# Fitting a nanobody to a STAS domain

How does a binder cover a greasy patch that has charges right beside it? This site on a STAS domain-containing protein from Actinomycetes mixes leucine, isoleucine and phenylalanine side chains with aspartates and an arginine. Nonpolar groups favor burial, while charged groups need a partner if they give up their water.

All structures here are predicted, and each outcome is computed from those models rather than measured.

Target sequence: MNTITTLNGTTATITVRGDIDFDTLPPLRAATDVLPAHVTGLLWDLNHTLFMDIAGLHLLFAPTPPDRPDRRVTVTGLRPQPLRLLRLAAETNPAAFPLDRLLCGSR

Starting nanobody: EVQLVESGGGLVQPGGSLTLSCAASGFTFSLYDMAWYRQAPGKKRELVAYIDDGGRASYMKSVKGRFTISRDNAKNSVYLQMNSLRAEDTAVYYCAAISSETGRAYWGQGTLVTVSS

A model of the two together, with the target as the first chain:
């Protein structure tokens, strides 16, 4: 699993190449932790992510910790399986998984 | 008509094992992702295990290493092998089927698992 981070103004795009699972979460969190403080928007580009497990929900929907800047998180390039998992989570617990907010600004 | 029928729930002691089964009918099983949810009294329903239409499994953190989801497309069934059971695993367990084409989910009626000494 590899990531590429691109900065454009106040928006960071993290492109993920590979699966999102329990084993790949620590490097993905680290990629967000090193973003500059002026970054207010985070876009996950998941066009190369064919599989996301349940741990991926916590990555995309985690509340902003008190020691990090508040950022708007969105996603683009959702493949069929990650999209199905996200829809399932949102259907059963929409307060914890506000999918419409995550998709807002997606293409 | 889509039907999902869970079975295999029961009373089990801590540290014990139990296998849940979900028999599916009314749809082309191989085109569906399958999942197990659980709901303990007074708690929200939570996603426990998920297996996509290609057989790749994922688990919630608290059950990883103890539970195994599997599917048998020839029998139109999904299973949850639960090992090293704990009191906090006590819940009604629900089978869910998610269309890979539409994303629509269908739910079973649930089977009760009680982990108590």

Residues are numbered sequentially along each chain, not by an antibody scheme. Each trial makes one substitution in the current lead, the best nanobody so far, which at first is the starting design.

## CDR1 and CDR3 near the target's helical face

What happens with A35W in CDR1? It scores far below the current lead. The binder's A35 only grazes the target's L88, and with tryptophan there the complex cannot be modelled with confidence. The large ring probably needs more room than this spot offers, so alanine stays.

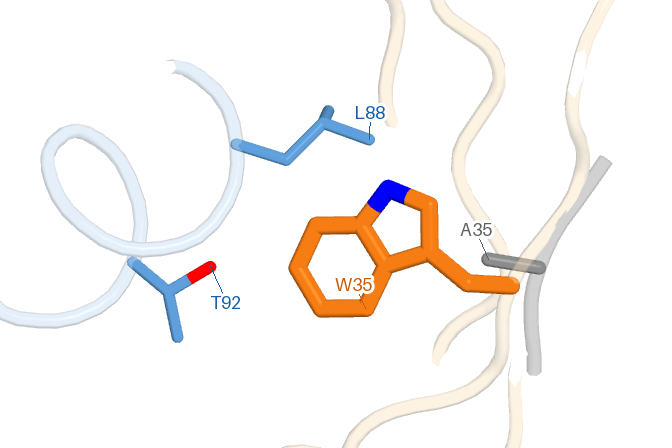
A35W is shown beside the target's L88 and T92, with the old side chain in gray, the new one in orange and target residues in blue. Each close-up shows one of several predicted models, with close polar atoms joined by dashes; the text counts only contacts that most of the models share.

How does S100G in CDR3 fare? It scores about level with the current lead and is not kept. Serine rests against the target's R84, whereas glycine hardly reaches it. This suggests that the serine's contact contributes little.

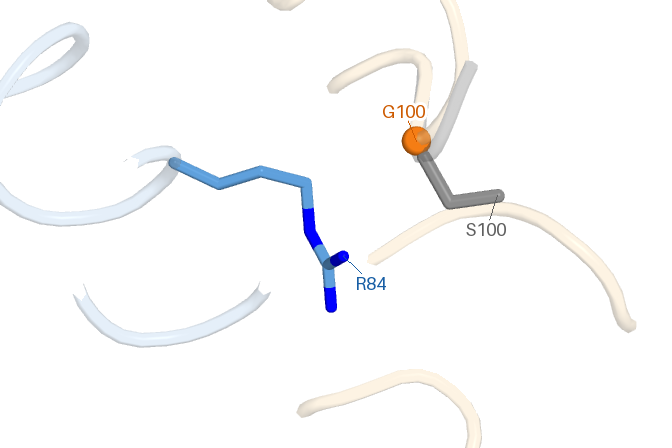
S100G is shown with the target's R84.

And S100T, at the same position? This is a predicted gain, and the variant becomes the current lead. Threonine lies against the target's R84 just as serine does, so no new partner explains the result. Its extra methyl group and branched shape may fit the arginine more closely or steady the loop.

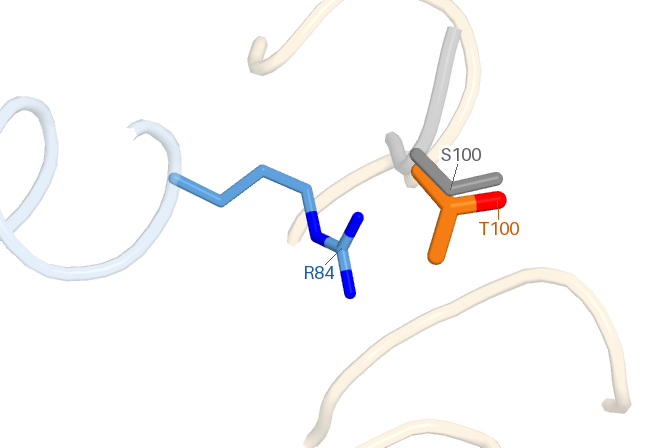
S100T is shown with the target's R84.

What does D33W do in CDR1? It brings a large predicted loss. The binder's D33 forms a salt bridge with the target's R84, and the variant has no reliable placement on the target. Tryptophan both removes the negative charge and adds bulk, and this trial alone cannot separate the two.

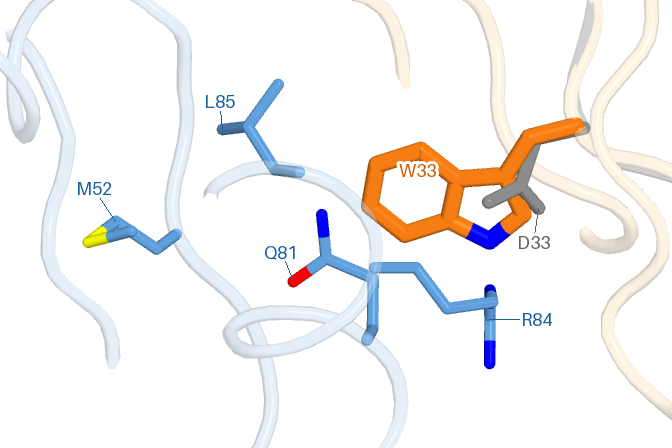
D33W is laid onto the earlier design's pose, with the target's M52, Q81, R84 and L85.

What about D33K? It too scores far below the current lead, with no dependable model of the complex. Lysine puts a positive charge where aspartate pairs with the target's positive R84, plausibly turning attraction into repulsion.

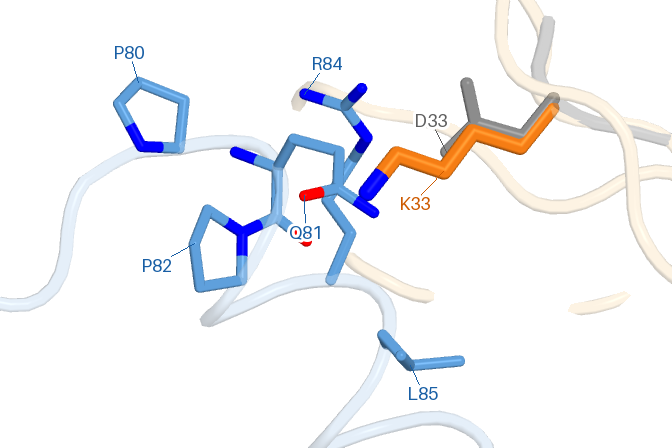
D33K is laid onto the earlier design's pose, near the target's Q81, R84 and L85.

How does T102N in CDR3 compare? The prediction is essentially unchanged, and T102 stays. Neither threonine nor asparagine makes a consistent contact with the target, so exchanging one small polar group for another apparently matters little here.

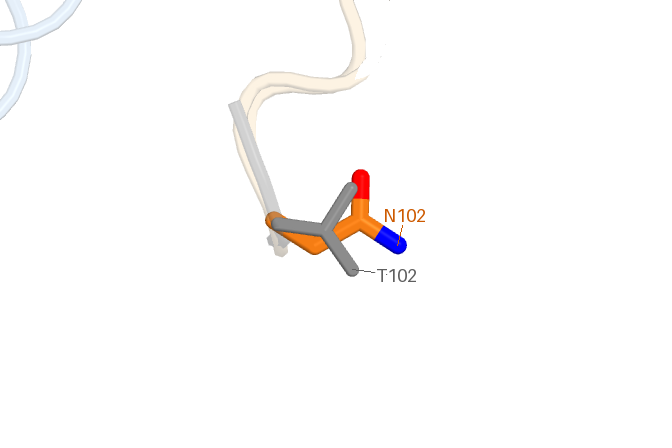
T102N is shown with no target residue close enough to be drawn.

Back in CDR1, what comes of D33Q? The result is a large predicted loss, and the binding arrangement becomes uncertain. Glutamine is polar and can form hydrogen bonds, but it has no charge for a salt bridge with the target's R84. Since it is neither as bulky as tryptophan nor positive like lysine, the missing negative charge is the likeliest common cause. The binder keeps D33.

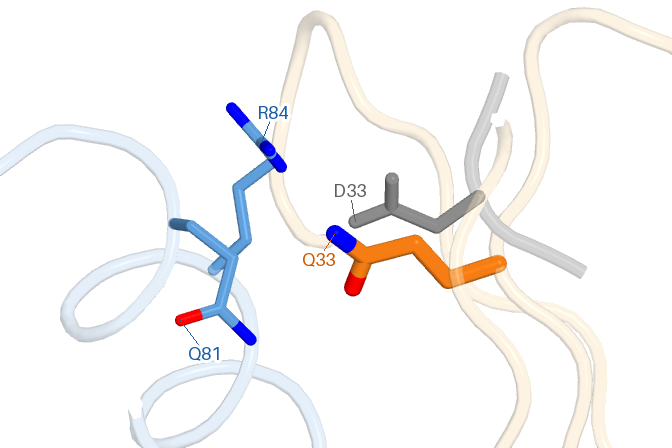
D33Q is shown with the target's Q81 and R84.

## Along CDR2 and CDR3

What is the effect of Y50I in CDR2? It scores below the current lead, which retains tyrosine. The binder's Y50 sits against the target's I54 and L85 and hydrogen-bonds to its Q81. Isoleucine keeps only the I54 contact, and a new contact between the binder's K61 and the target's F22 does not make up the difference. Being nonpolar seems insufficient without the reach of the ring.

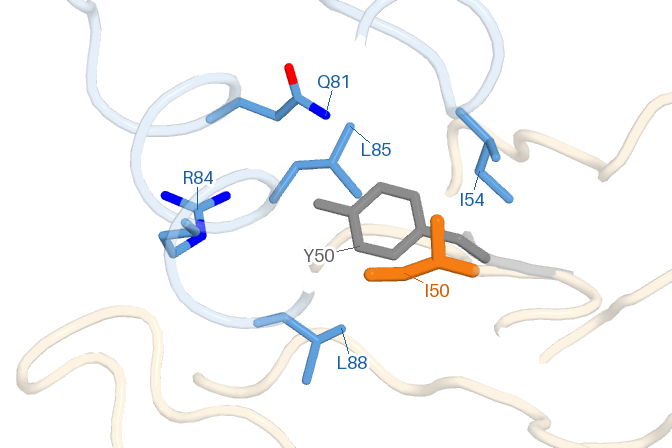
Y50I is shown among the target's I54, Q81, R84, L85 and L88.

How does the design respond to S58L, also in CDR2? It scores far below the current lead, so serine stays. The binder's S58 nestles against the target's D53 and hydrogen-bonds to the backbone of its I54, while the leucine variant yields no trustworthy pose. A serine this near the target's main chain probably leaves little space for a larger group.

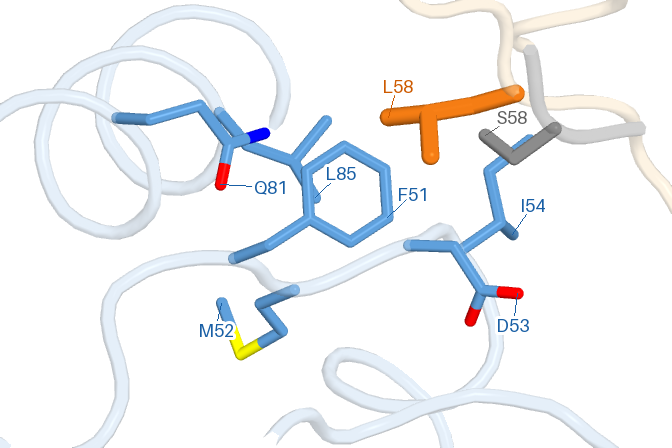
S58L is shown with target residues including F51, M52, D53 and I54.

What follows from R104P in CDR3? A large predicted loss follows, and the substitution is dropped. The binder's R104 has no persistent contact with the target, yet the proline variant cannot be placed with confidence. Contacts do not explain this. Proline restricts the backbone and removes an amide hydrogen, so it may distort the loop that carries the binder's I98 and T100.

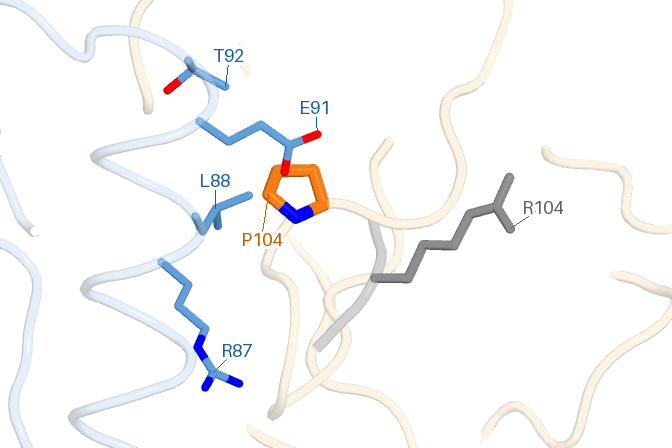
R104P is laid onto the earlier design's pose, with the target's R87, L88, E91 and T92.

## CDR2 and the target's loops

Where does D52T in CDR2 land? It scores far above the current lead and takes its place, so S100T and D52T now go forward together. Both aspartate and threonine lie against the target's F51, so the partner is the same. A likely explanation is that a charged carboxylate is costly to shield from water beside a phenyl ring, whereas neutral threonine offers it a methyl group. Removing a negative charge near the target's acidic loops may also help.

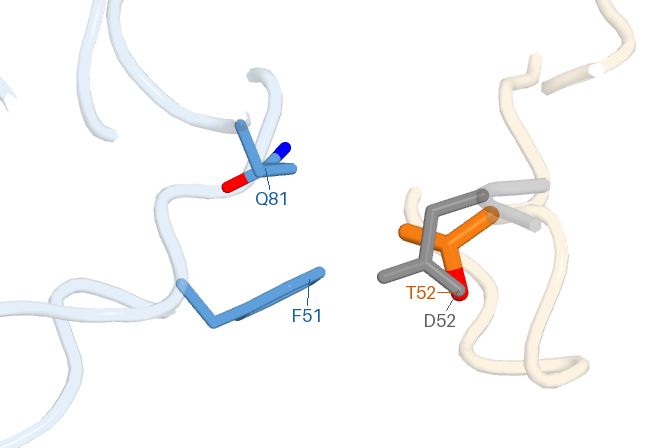
D52T is shown with the target's F51 and Q81.

What does R56F do in the same loop? It produces a large predicted loss, and arginine is retained. The binder's R56 forms salt bridges with the target's D19 and D21 while leaning on its F51. Phenylalanine preserves only the F51 contact. Elsewhere, the binder's Y50 gains contact with the target's L88 and loses its hydrogen bond to Q81. The missing salt bridges are the most plausible cause, as an aromatic ring cannot balance the aspartates' charge.

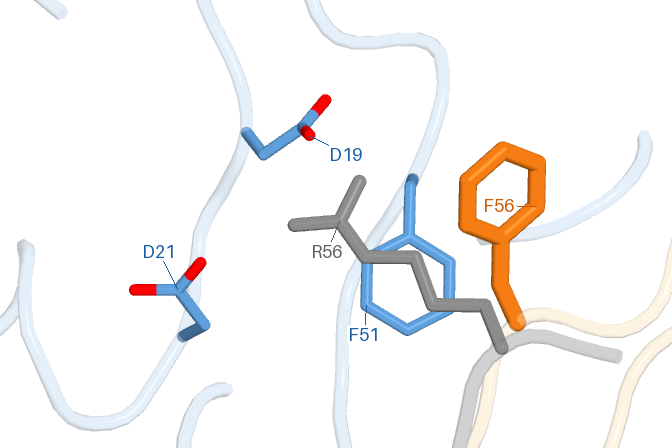
R56F is shown with the target's D19, D21 and F51.

How does S58G turn out? It scores about the same as the current lead, which keeps serine. Glycine gives up the hydrogen bond to the backbone of the target's I54 and only brushes that residue and D53. The binder's Y50 again trades its bond to the target's Q81 for contact with L88. Neither hydrogen bond therefore looks essential, which supports crowding as the trouble with leucine at position 58.

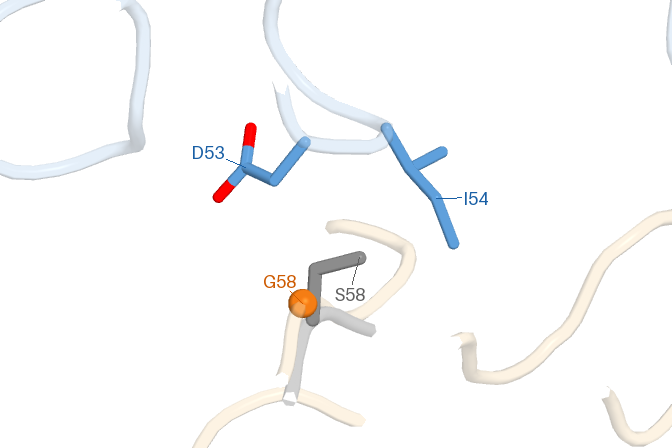
S58G is shown with the target's D53 and I54.

And S58Q? This variant falls far below the current lead and is set aside. Glutamine keeps a hydrogen bond to the backbone of the target's I54 and touches more of the target, spanning F51, D53 and I54. Meanwhile the binder's Y50 loses its contact with I54 and its bond to Q81, and picks up the target's L88. Together with leucine and glycine, this suggests that a large residue at position 58 disturbs the surrounding fit even when it makes contacts of its own.

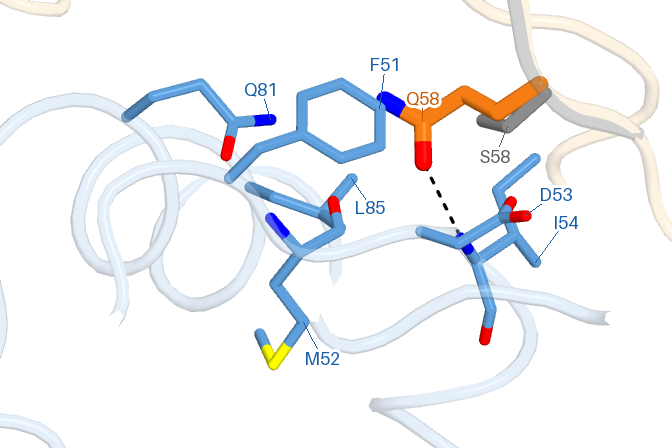
S58Q is shown with target residues including F51, D53, I54 and Q81.

## The target's helical face from Q81 to L88

What happens with D33E in CDR1? It is a predicted loss, though a milder one than for the other substitutions at this position, and aspartate stays. Glutamate maintains the salt bridge with the target's R84 and also lies against it, so no missing contact accounts for the drop. Keeping the charge probably preserves the pose, while the extra methylene may make the pairing more strained or more costly to hold still.

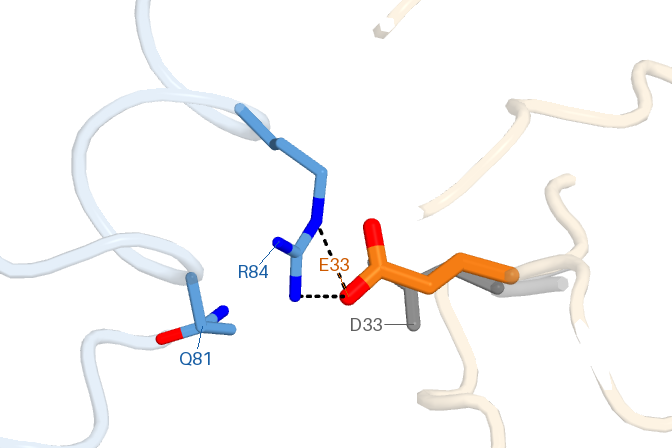
D33E is shown with the target's Q81 and R84.

How does T100V in CDR3 compare? It brings no clear predicted change, and threonine remains. Valine has nearly the same shape, with a methyl in place of the hydroxyl, and it meets the target's R84 as threonine does. The advantage over serine thus seems to come from the small branched shape rather than from hydrogen bonding.

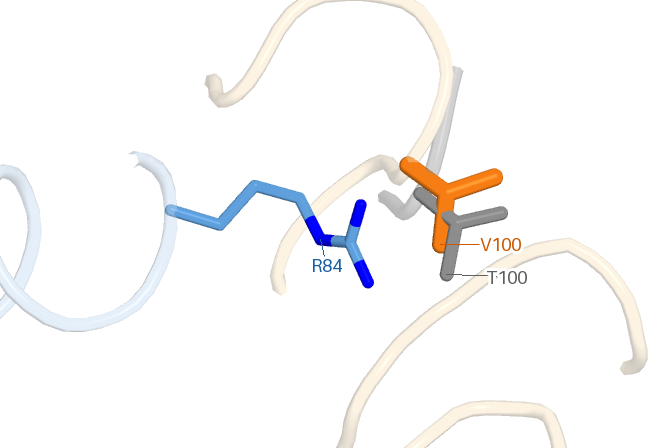
T100V is shown with the target's R84.

What comes of Y50V in CDR2? It scores below the current lead and is not carried forward. Valine touches the target's I54 but no longer reaches L85 or Q81. The binder's L47 gains contact with the target's L88, but its R56 loses the salt bridge to the target's D21, and its S58 loses the hydrogen bond to the I54 backbone. As with isoleucine, a shorter side chain appears unable to span this part of the site, and here the rest of CDR2 may shift as well.

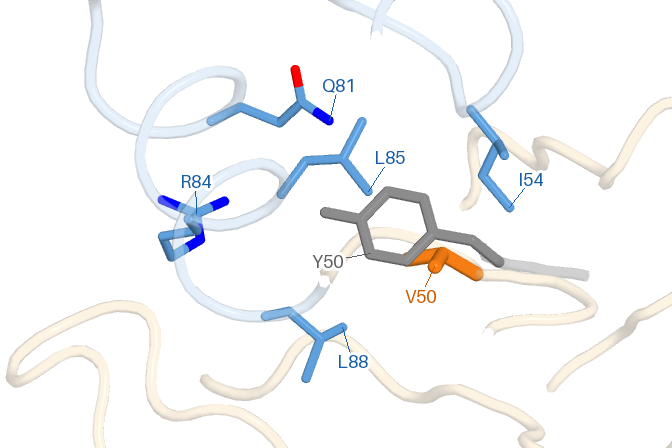
Y50V is shown among the target's I54, Q81, R84, L85 and L88.

## The whole interface

The best design overall carries S100T and D52T. It scores far above the starting nanobody, and its interface is predicted with moderate confidence.

Its sequence: EVQLVESGGGLVQPGGSLTLSCAASGFTFSLYDMAWYRQAPGKKRELVAYITDGGRASYMKSVKGRFTISRDNAKNSVYLQMNSLRAEDTAVYYCAAISTETGRAYWGQGTLVTVSS

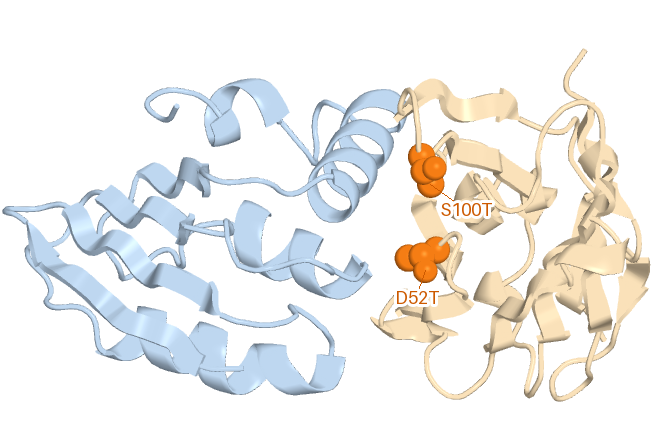
The whole complex is shown with the target in pale blue, the binder in pale orange and the side chains from D52T and S100T as orange spheres.

What does this target want from a binder? The predictions favor matching its charges in two places. Binder position 33 needs an acid facing the target's R84, with aspartate ahead of glutamate, and position 56 suits an arginine that pairs with the target's D19 and D21.

For the nonpolar surface, they favor tyrosine at binder position 50, reaching the target's I54, L85 and Q81, and neutral threonine over aspartate at position 52, against the target's F51. Position 100 does best with a small branched residue, threonine or valine, beside the target's R84. The binder's Y37, I98 and W107 together cover the target's L88 and T92, while its L47 and K64 meet the target's I54 and F22, respectively, although no trial tests these binder positions.

The predictions argue against tryptophan at binder position 35, side chains as large as leucine or glutamine at 58, shorter aliphatic residues at 50, proline at 104, and giving up the charge at either 33 or 56.